The target was a winged helix-turn-helix domain-containing protein from Actinomycetes.

Target sequence: MLPENDDDDVGPHPDIRPGAPTPLYEQVADLIEARVRAGELKVESRLPAERDLRDYYGVAYVTIRRAMEILRERGTVQTVHGRGTFVVRMPRSK

Starting nanobody binder: QVQLQESGGGLVQAGGSLRLSCAASERTPFVASYGWFRQGPGKEREFAAAIRVNDGSTYYADSVKGRFTISRDNDKNTVYLQMNSLKPDDTAVYYCAASNRNSRRFLARPEEYNYWGQGTQVTVSS

Folding the sequences together gives this model.
Amino acid sequence: MLPENDDDDVGPHPDIRPGAPTPLYEQVADLIEARVRAGELKVESRLPAERDLRDYYGVAYVTIRRAMEILRERGTVQTVHGRGTFVVRMPRSK
Amino acid sequence: QVQLQESGGGLVQAGGSLRLSCAASERTPFVASYGWFRQGPGKEREFAAAIRVNDGSTYYADSVKGRFTISRDNDKNTVYLQMNSLKPDDTAVYYCAASNRNSRRFLARPEEYNYWGQGTQVTVSS
Repeated sequence: MLPENDDDDVGPHPDIRPGAPTPLYEQVADLIEARVRAGELKVESRLPAERDLRDYYGVAYVTIRRAMEILRERGTVQTVHGRGTFVVRMPRSK
Repeated sequence: QVQLQESGGGLVQAGGSLRLSCAASERTPFVASYGWFRQGPGKEREFAAAIRVNDGSTYYADSVKGRFTISRDNDKNTVYLQMNSLKPDDTAVYYCAASNRNSRRFLARPEEYNYWGQGTQVTVSS
């Protein structure tokens, strides 16, 4: 018997708060920056593909795209055409 | 990309114990789960154990339940498989695997895992 859907009964990552006033894309951006500050994601390293980030955070694809826009606006990441998105600066503490 | 390296394999007598380790590289953020799979001589690769990173939930194949324990050291980004009461049928190459996917229902499927180690041989003698 095939599964009823591809969603597999898994909600978003536990640190995502869907009911909070902060938009999901900003929450994702903040979580990625927290990993950079914690040293889990090094400066000059490449971020995973947007599809992998979507699967990891369990949010819509457009949410990931908007989170990447926020990170670029903050100067935390830079997208290099044909090569991907890289962490380029240590984000400041909040 | 996630890079995984297994260690701790070897030769052990039946009834003995062995602890496998799987070190994930420093460039392995965003892993949702780890799994251990094994492939015995002339057999298909089969699921042994998995652990979810976010909540530490563990899953075991029936053939190893009660004898094997998967665990994770968050600080060292290392996953372990403690194997007790080993039997000759446990002889296999053991593979560590990692998945980005935040999924609970398909952790026993090899297709759910994006990254694989090269394997470590475990041989259990009579």

Every structure and outcome here reflects a computed view of the interface, not a laboratory measurement.

## Mutant 1: A108T/Y115R

In the binder's CDR3 loop, A108 had no lasting target contact and Y115 grazed target D52. Binding under A108T/Y115R was predicted to improve, and this mutant replaced the starting design as the incumbent, the best so far.

Neither new residue held a contact, but binder N102 met target Y56, and binder R104 gained a backbone hydrogen bond with target D9. Added positive charge may have suited this acidic surface, though neither edit was isolated.

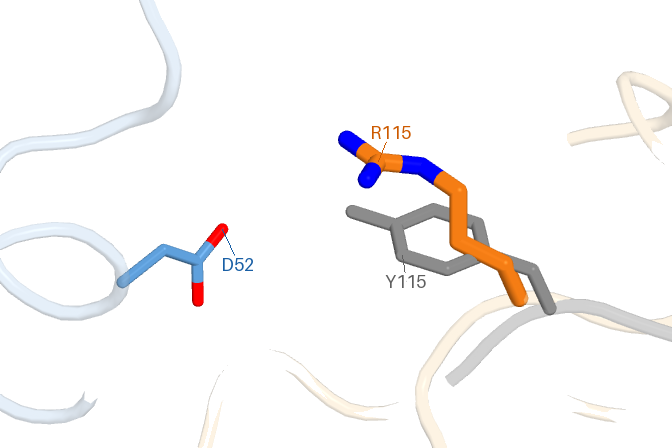
Y115R near target D52, with the old side chain gray, the new one orange and target residues blue. Only one of the repeated predictions is pictured each time, with dashes for its possible hydrogen bonds; only those that persist from model to model count as bonds in the text.

## Mutant 2: R101L

CDR3's R101 brushed target D6, D7, V10 and D55. With R101L made, binding was expected to be comparable, so the incumbent stayed. Leucine rested against target D55, perhaps trading loose charge attraction for packing.

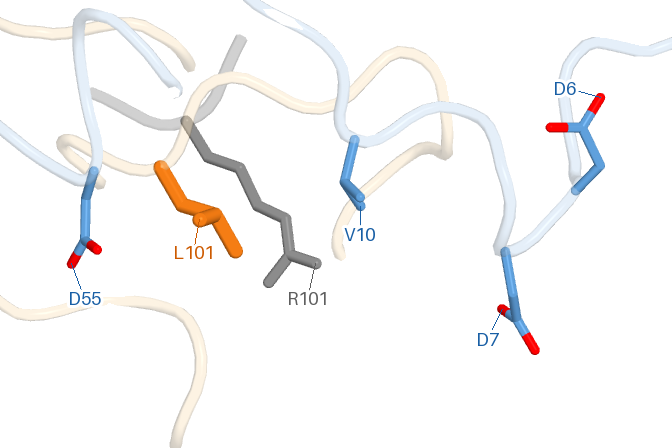
R101L with target D6, D7, V10 and D55.

## Mutant 3: N102P/S103N

CDR3's N102 hydrogen-bonded to the target backbone at G11, P12 and D55 and lay against target Y56, while binder S103 skimmed target D9. The N102P/S103N variant was computed to reduce affinity and was dropped.

Proline contacted target H13 and Y56, and the new asparagine took over the bonds to target G11 and P12. Packing against target P14 and D52 disappeared elsewhere, so in this setting the exchange apparently cost more than it returned.

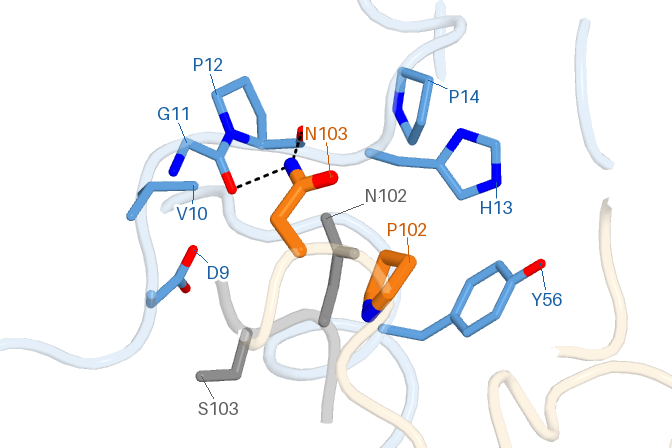
N102P/S103N beside target D9 through P14 and Y56.

## Mutant 4: F30W/N100F/S103N/R109K

CDR1's F30 sat among target R35, L41, P48, L53, Y56 and Y57. In CDR3, N100 contacted target D52 and the backbone of Y56, S103 grazed target D9, and binder R109 had no regular partner. Binding under F30W/N100F/S103N/R109K was predicted to improve, and all four edits were kept.

The binder repositioned, its P29 gaining a backbone hydrogen bond to target R35. Tryptophan occupied the same patch, reaching target L47 instead of R35. Phenylalanine lay against target D52, asparagine brushed target G11, and lysine stayed free. The larger aromatics plausibly buried more surface, but no single edit could be credited.

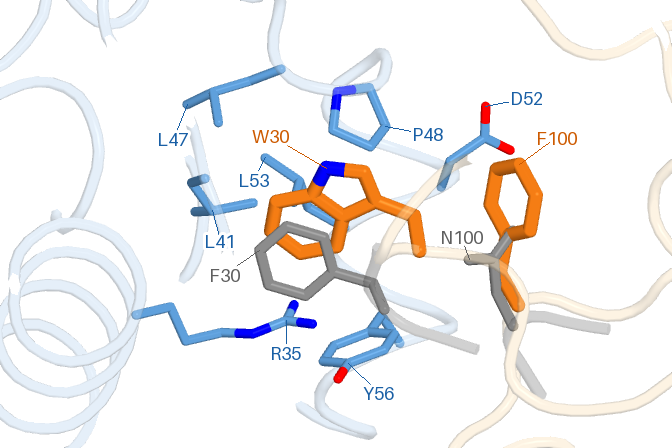
F30W/N100F with target R35, L41, L47, P48, D52, L53 and Y56.

## Mutant 5: E112Q

CDR3's E112 had no consistent target partner. With E112Q made, binding was expected to be similar, and the incumbent stood. Glutamine only skimmed target D8, suggesting that this charge mattered little.

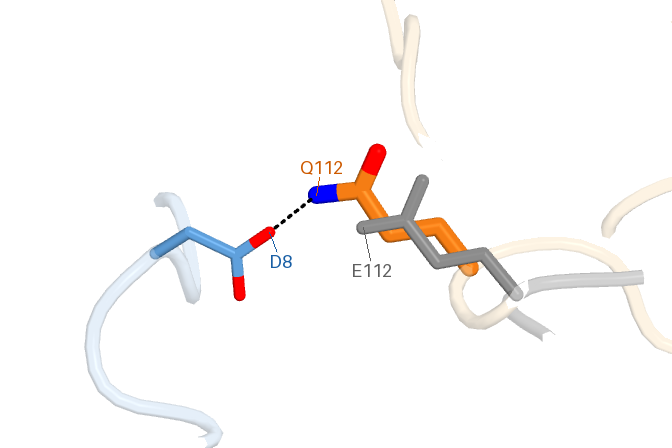
E112Q near target D8.

## Mutant 6: N103Y

CDR3's N103 lightly touched target G11. In the modelled complex, N103Y was an affinity-reducing edit and was discarded. Tyrosine merely brushed target D9 and G11, while binder Y59 and F106 lost contact with target N5. The ring may have disturbed this target loop without finding a pocket.

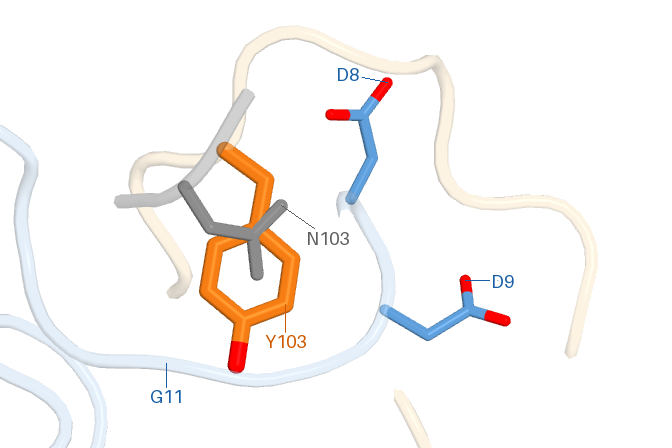
N103Y with target D8, D9 and G11.

## Mutant 7: P29T

CDR1's P29 leaned on target L41, and its backbone hydrogen-bonded to target R35. Binding under P29T was predicted to be impaired, so proline stayed. Threonine kept the bond but lost the packing, although binder Y59 picked up target P3. Proline's rigid, nonpolar ring probably suited the neighbouring leucine better.

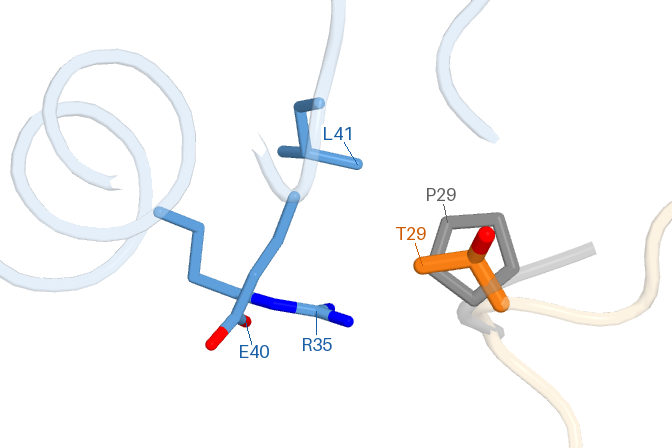
P29T beside target R35, E40 and L41.

## Mutant 8: W30R/R105N

CDR1's W30 nestled among target L41, L47, P48, L53, Y56 and Y57, while CDR3's R105 skimmed the target loop between E4 and V10. With W30R/R105N made, binding was expected to be far poorer, and the incumbent remained.

No reliable binding arrangement emerged, so new contacts could not be read. Placing a charge in a hydrophobic patch was a likely cause, though R105N may have contributed.

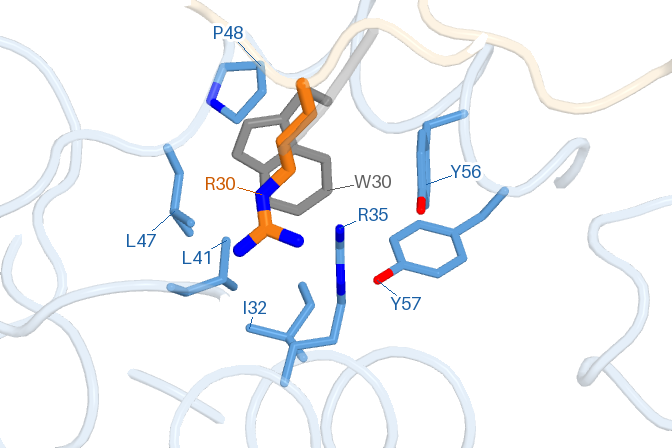
W30R laid onto the earlier design's pose, with target I32, R35, L41, L47, P48, Y56 and Y57.

## Mutant 9: T28S

CDR1's T28 made no persistent target contact. The T28S variant was computed to enhance affinity and became the incumbent.

Serine made none either, but binder F100 gained packing with target P48 and Y56, and binder R104 formed a salt bridge with target D9. Removing a methyl group may have let the loops settle differently, an indirect effect that local contacts did not explain.

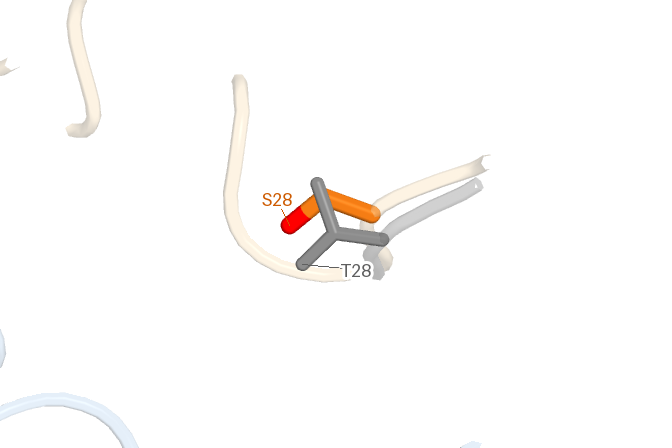
T28S, with no target residue close enough to draw.

## Mutant 10: P29E/R104H/N114L/R115N

CDR1's P29 contacted target R35 and L41. In CDR3, R104 and R115 formed salt bridges with target D9 and D52 respectively, and binder N114 hydrogen-bonded to target D52 and D55. Binding under P29E/R104H/N114L/R115N was predicted to be severely impaired, and the edits were dropped.

Glutamate retained proline's contacts, but histidine moved to target G11, leucine only grazed target D52, and asparagine had no partner. The binder moved, bringing its R27 near the like-charged target R46. Losing polar partners for the target's aspartates probably hurt.

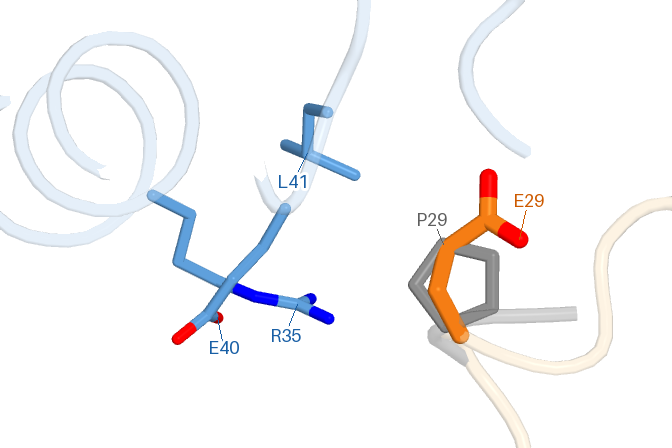
P29E with target R35, E40 and L41.

## Mutant 11: K109V/N114Y

CDR3's K109 had no stable contact, whereas its N114 hydrogen-bonded to target D52 and D55. With K109V/N114Y made, binding was expected to be much poorer, so the incumbent stayed.

Neither replacement engaged the target, and the displaced binder's N102 left target H13 and Y56. Tyrosine may have been too long to reproduce asparagine's bonds, although the valine's effect was not separated.

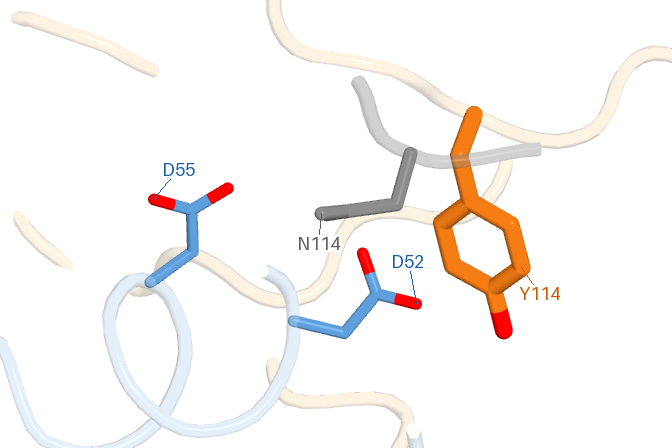
N114Y near target D52 and D55.

## Mutant 12: Y59W/R115L

CDR2's Y59 rested on target N5, and CDR3's R115 paired with target D52. In the modelled complex, Y59W/R115L sharply reduced affinity and was discarded.

The binder reoriented, with tryptophan against target L2 and leucine unpartnered. The salt bridges to target D52 and D9 both vanished, suggesting that lost charge pairing contributed.

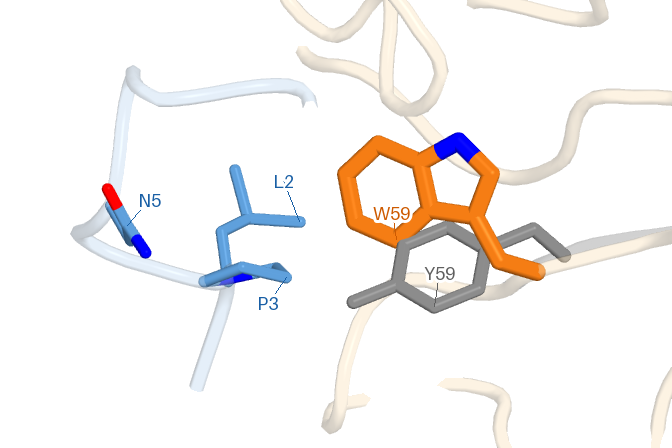
Y59W with target L2, P3 and N5.

## Mutant 13: F100T/N102V

CDR3's F100 lay against target P48, D52 and Y56, and binder N102 against target H13 and Y56. Binding under F100T/N102V was predicted to be greatly impaired, and neither edit was kept.

Valine preserved asparagine's packing, but threonine only brushed target D52, D55 and Y56. Binder R101 and N114 also lost their bonds to target D55, so the aromatic ring may have braced the surrounding polar contacts.

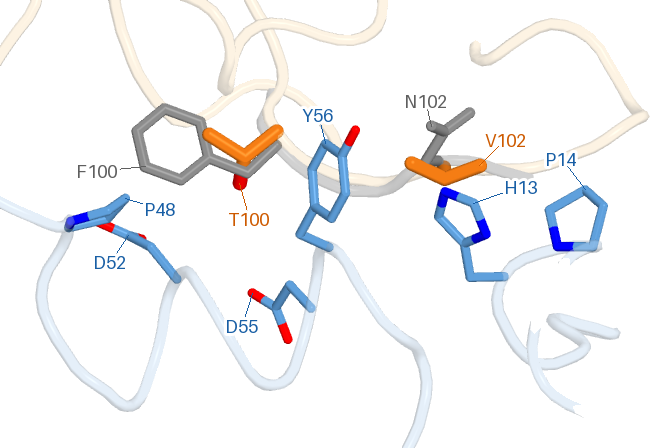
F100T/N102V with target H13, P14, P48, D52, D55 and Y56.

## Mutant 14: N114S/R115Y

CDR3's N114 hydrogen-bonded to target D52 and D55, and binder R115 formed a salt bridge with that same D52. With N114S/R115Y made, binding was expected to be far poorer, and the incumbent held.

Tyrosine hydrogen-bonded to target D52, but serine found no partner and binder R101 lost its salt bridge with target D55. Polarity alone seemed insufficient here; reach and charge probably mattered too.

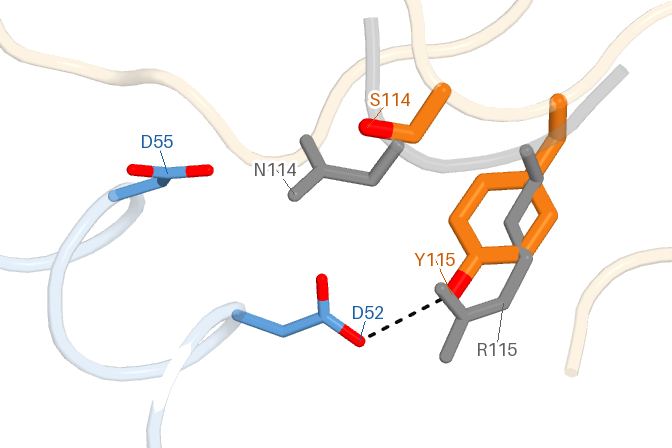
N114S/R115Y beside target D52 and D55.

## Mutant 15: F100N/K109R/E112N/R115Y

In CDR3, K109 and E112 had no lasting contacts, F100 touched target P48, D52 and Y56, and binder R115 paired with target D52. The F100N/K109R/E112N/R115Y variant was computed to reduce affinity and was set aside.

In the rearranged complex, binder N100 grazed target D55 and Y56, and the other replacements stayed unengaged. Contacts gained by binder W30, A32 and N54 apparently did not offset the lost packing and salt bridges.

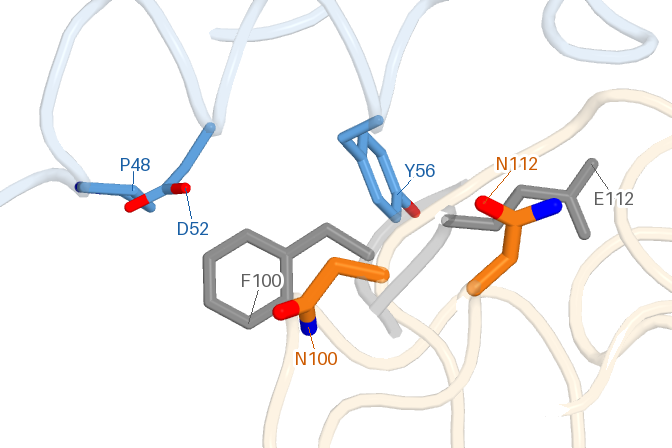
F100N/E112N with target P48, D52 and Y56.

## Mutant 16: N102P/E112Q

CDR3's N102 rested against target H13 and Y56, while binder E112 had no regular partner. Binding under N102P/E112Q was predicted to improve, and this mutant became the incumbent.

Proline kept contact with target Y56, and glutamine remained free. As the binder resettled, its N103 hydrogen-bonded to the backbone of target G11 and P12. E112Q's earlier neutrality pointed toward proline without proving it responsible. Unlike in mutant 3, binder F100 was present and binder N102 had already lost its hydrogen bonds, so stiffening the loop may have cost less.

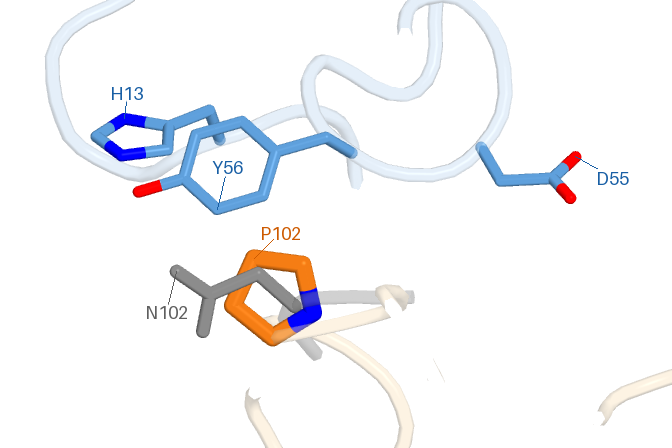
N102P with target H13, D55 and Y56.

## Mutant 17: R105K

CDR3's R105 lay against target D8. With R105K made, binding was expected to be comparable, so arginine stayed. Lysine contacted target D9 instead, and binder N103 lost its hydrogen bond to target P12. Either flexible, positive side chain seemed to suit this acidic loop.

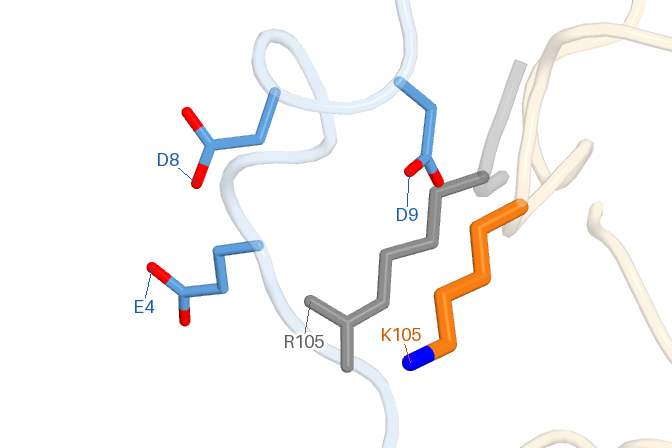
R105K near target E4, D8 and D9.

## Mutant 18: Y59R/F100N

CDR2's Y59 skimmed target L2, and CDR3's F100 contacted target P48 and D52 while sharing a backbone hydrogen bond with target Y56. In the modelled complex, Y59R/F100N greatly reduced affinity and was dropped.

The binder moved, with arginine hydrogen-bonding to the backbone of target P3 and asparagine only brushing target D52, D55 and Y56. Binder N114 lost its hydrogen bonds, again suggesting that the ring had supported nearby contacts.

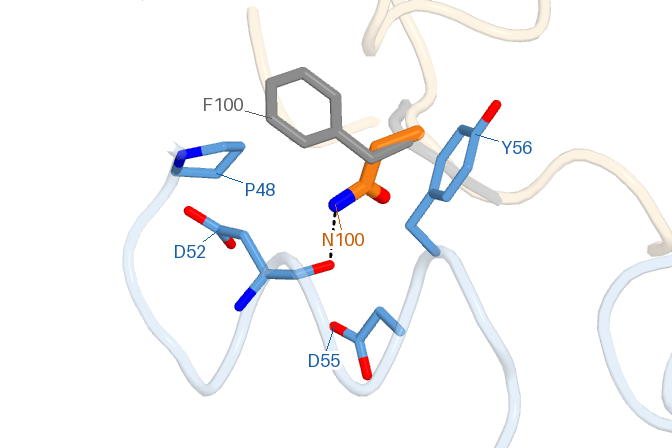
F100N with target P48, D52, D55 and Y56.

## What the predictions favored

Mutant 16 was the best design overall, with a confidently modelled interface and far better predicted binding than the start. It carried T28S/F30W/N100F/N102P/S103N/A108T/R109K/E112Q/Y115R.

Final binder: QVQLQESGGGLVQAGGSLRLSCAASERSPWVASYGWFRQGPGKEREFAAAIRVNDGSTYYADSVKGRFTISRDNDKNTVYLQMNSLKPDDTAVYYCAASFRPNRRFLTKPEQYNRWGQGTQVTVSS

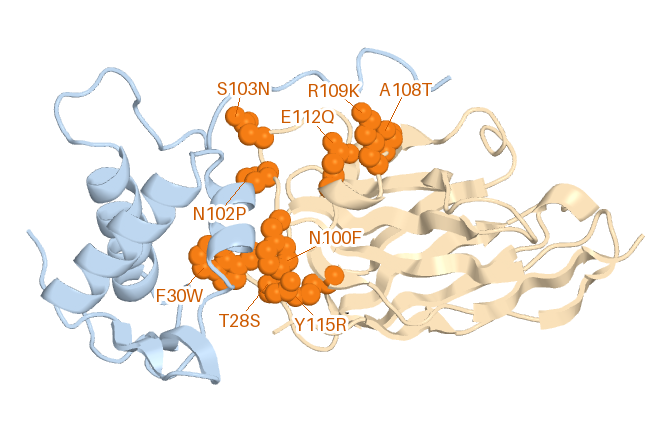
The whole final complex, with the target pale blue, the binder pale orange and side chains that differ from the start as orange spheres.

The predictions favored a hydrophobic core beside partners for the target's acids. The core used a large aromatic at binder position 30 against target L41, P48, L53, Y56 and Y57, proline at binder 29 against target L41, and phenylalanine at binder 100 over target P48 and D52. Alongside it, binder N114 donated hydrogen bonds to target D52 and D55, and binder R115 supplied positive charge for D52.

On that foundation, the predictions preferred binder P102 against target Y56, a compact amide at binder 103 for the backbone of target G11 and P12, and a small serine at binder 28. Binder positions 101, 105 and 112 tolerated the single edits tried.

The predictions argued against threonine at binder 29 and tyrosine at binder 103. They also disfavored charge at binder 30, small polar residues at binder 100, and replacing binder N114 or R115, although those warnings came only from combined edits.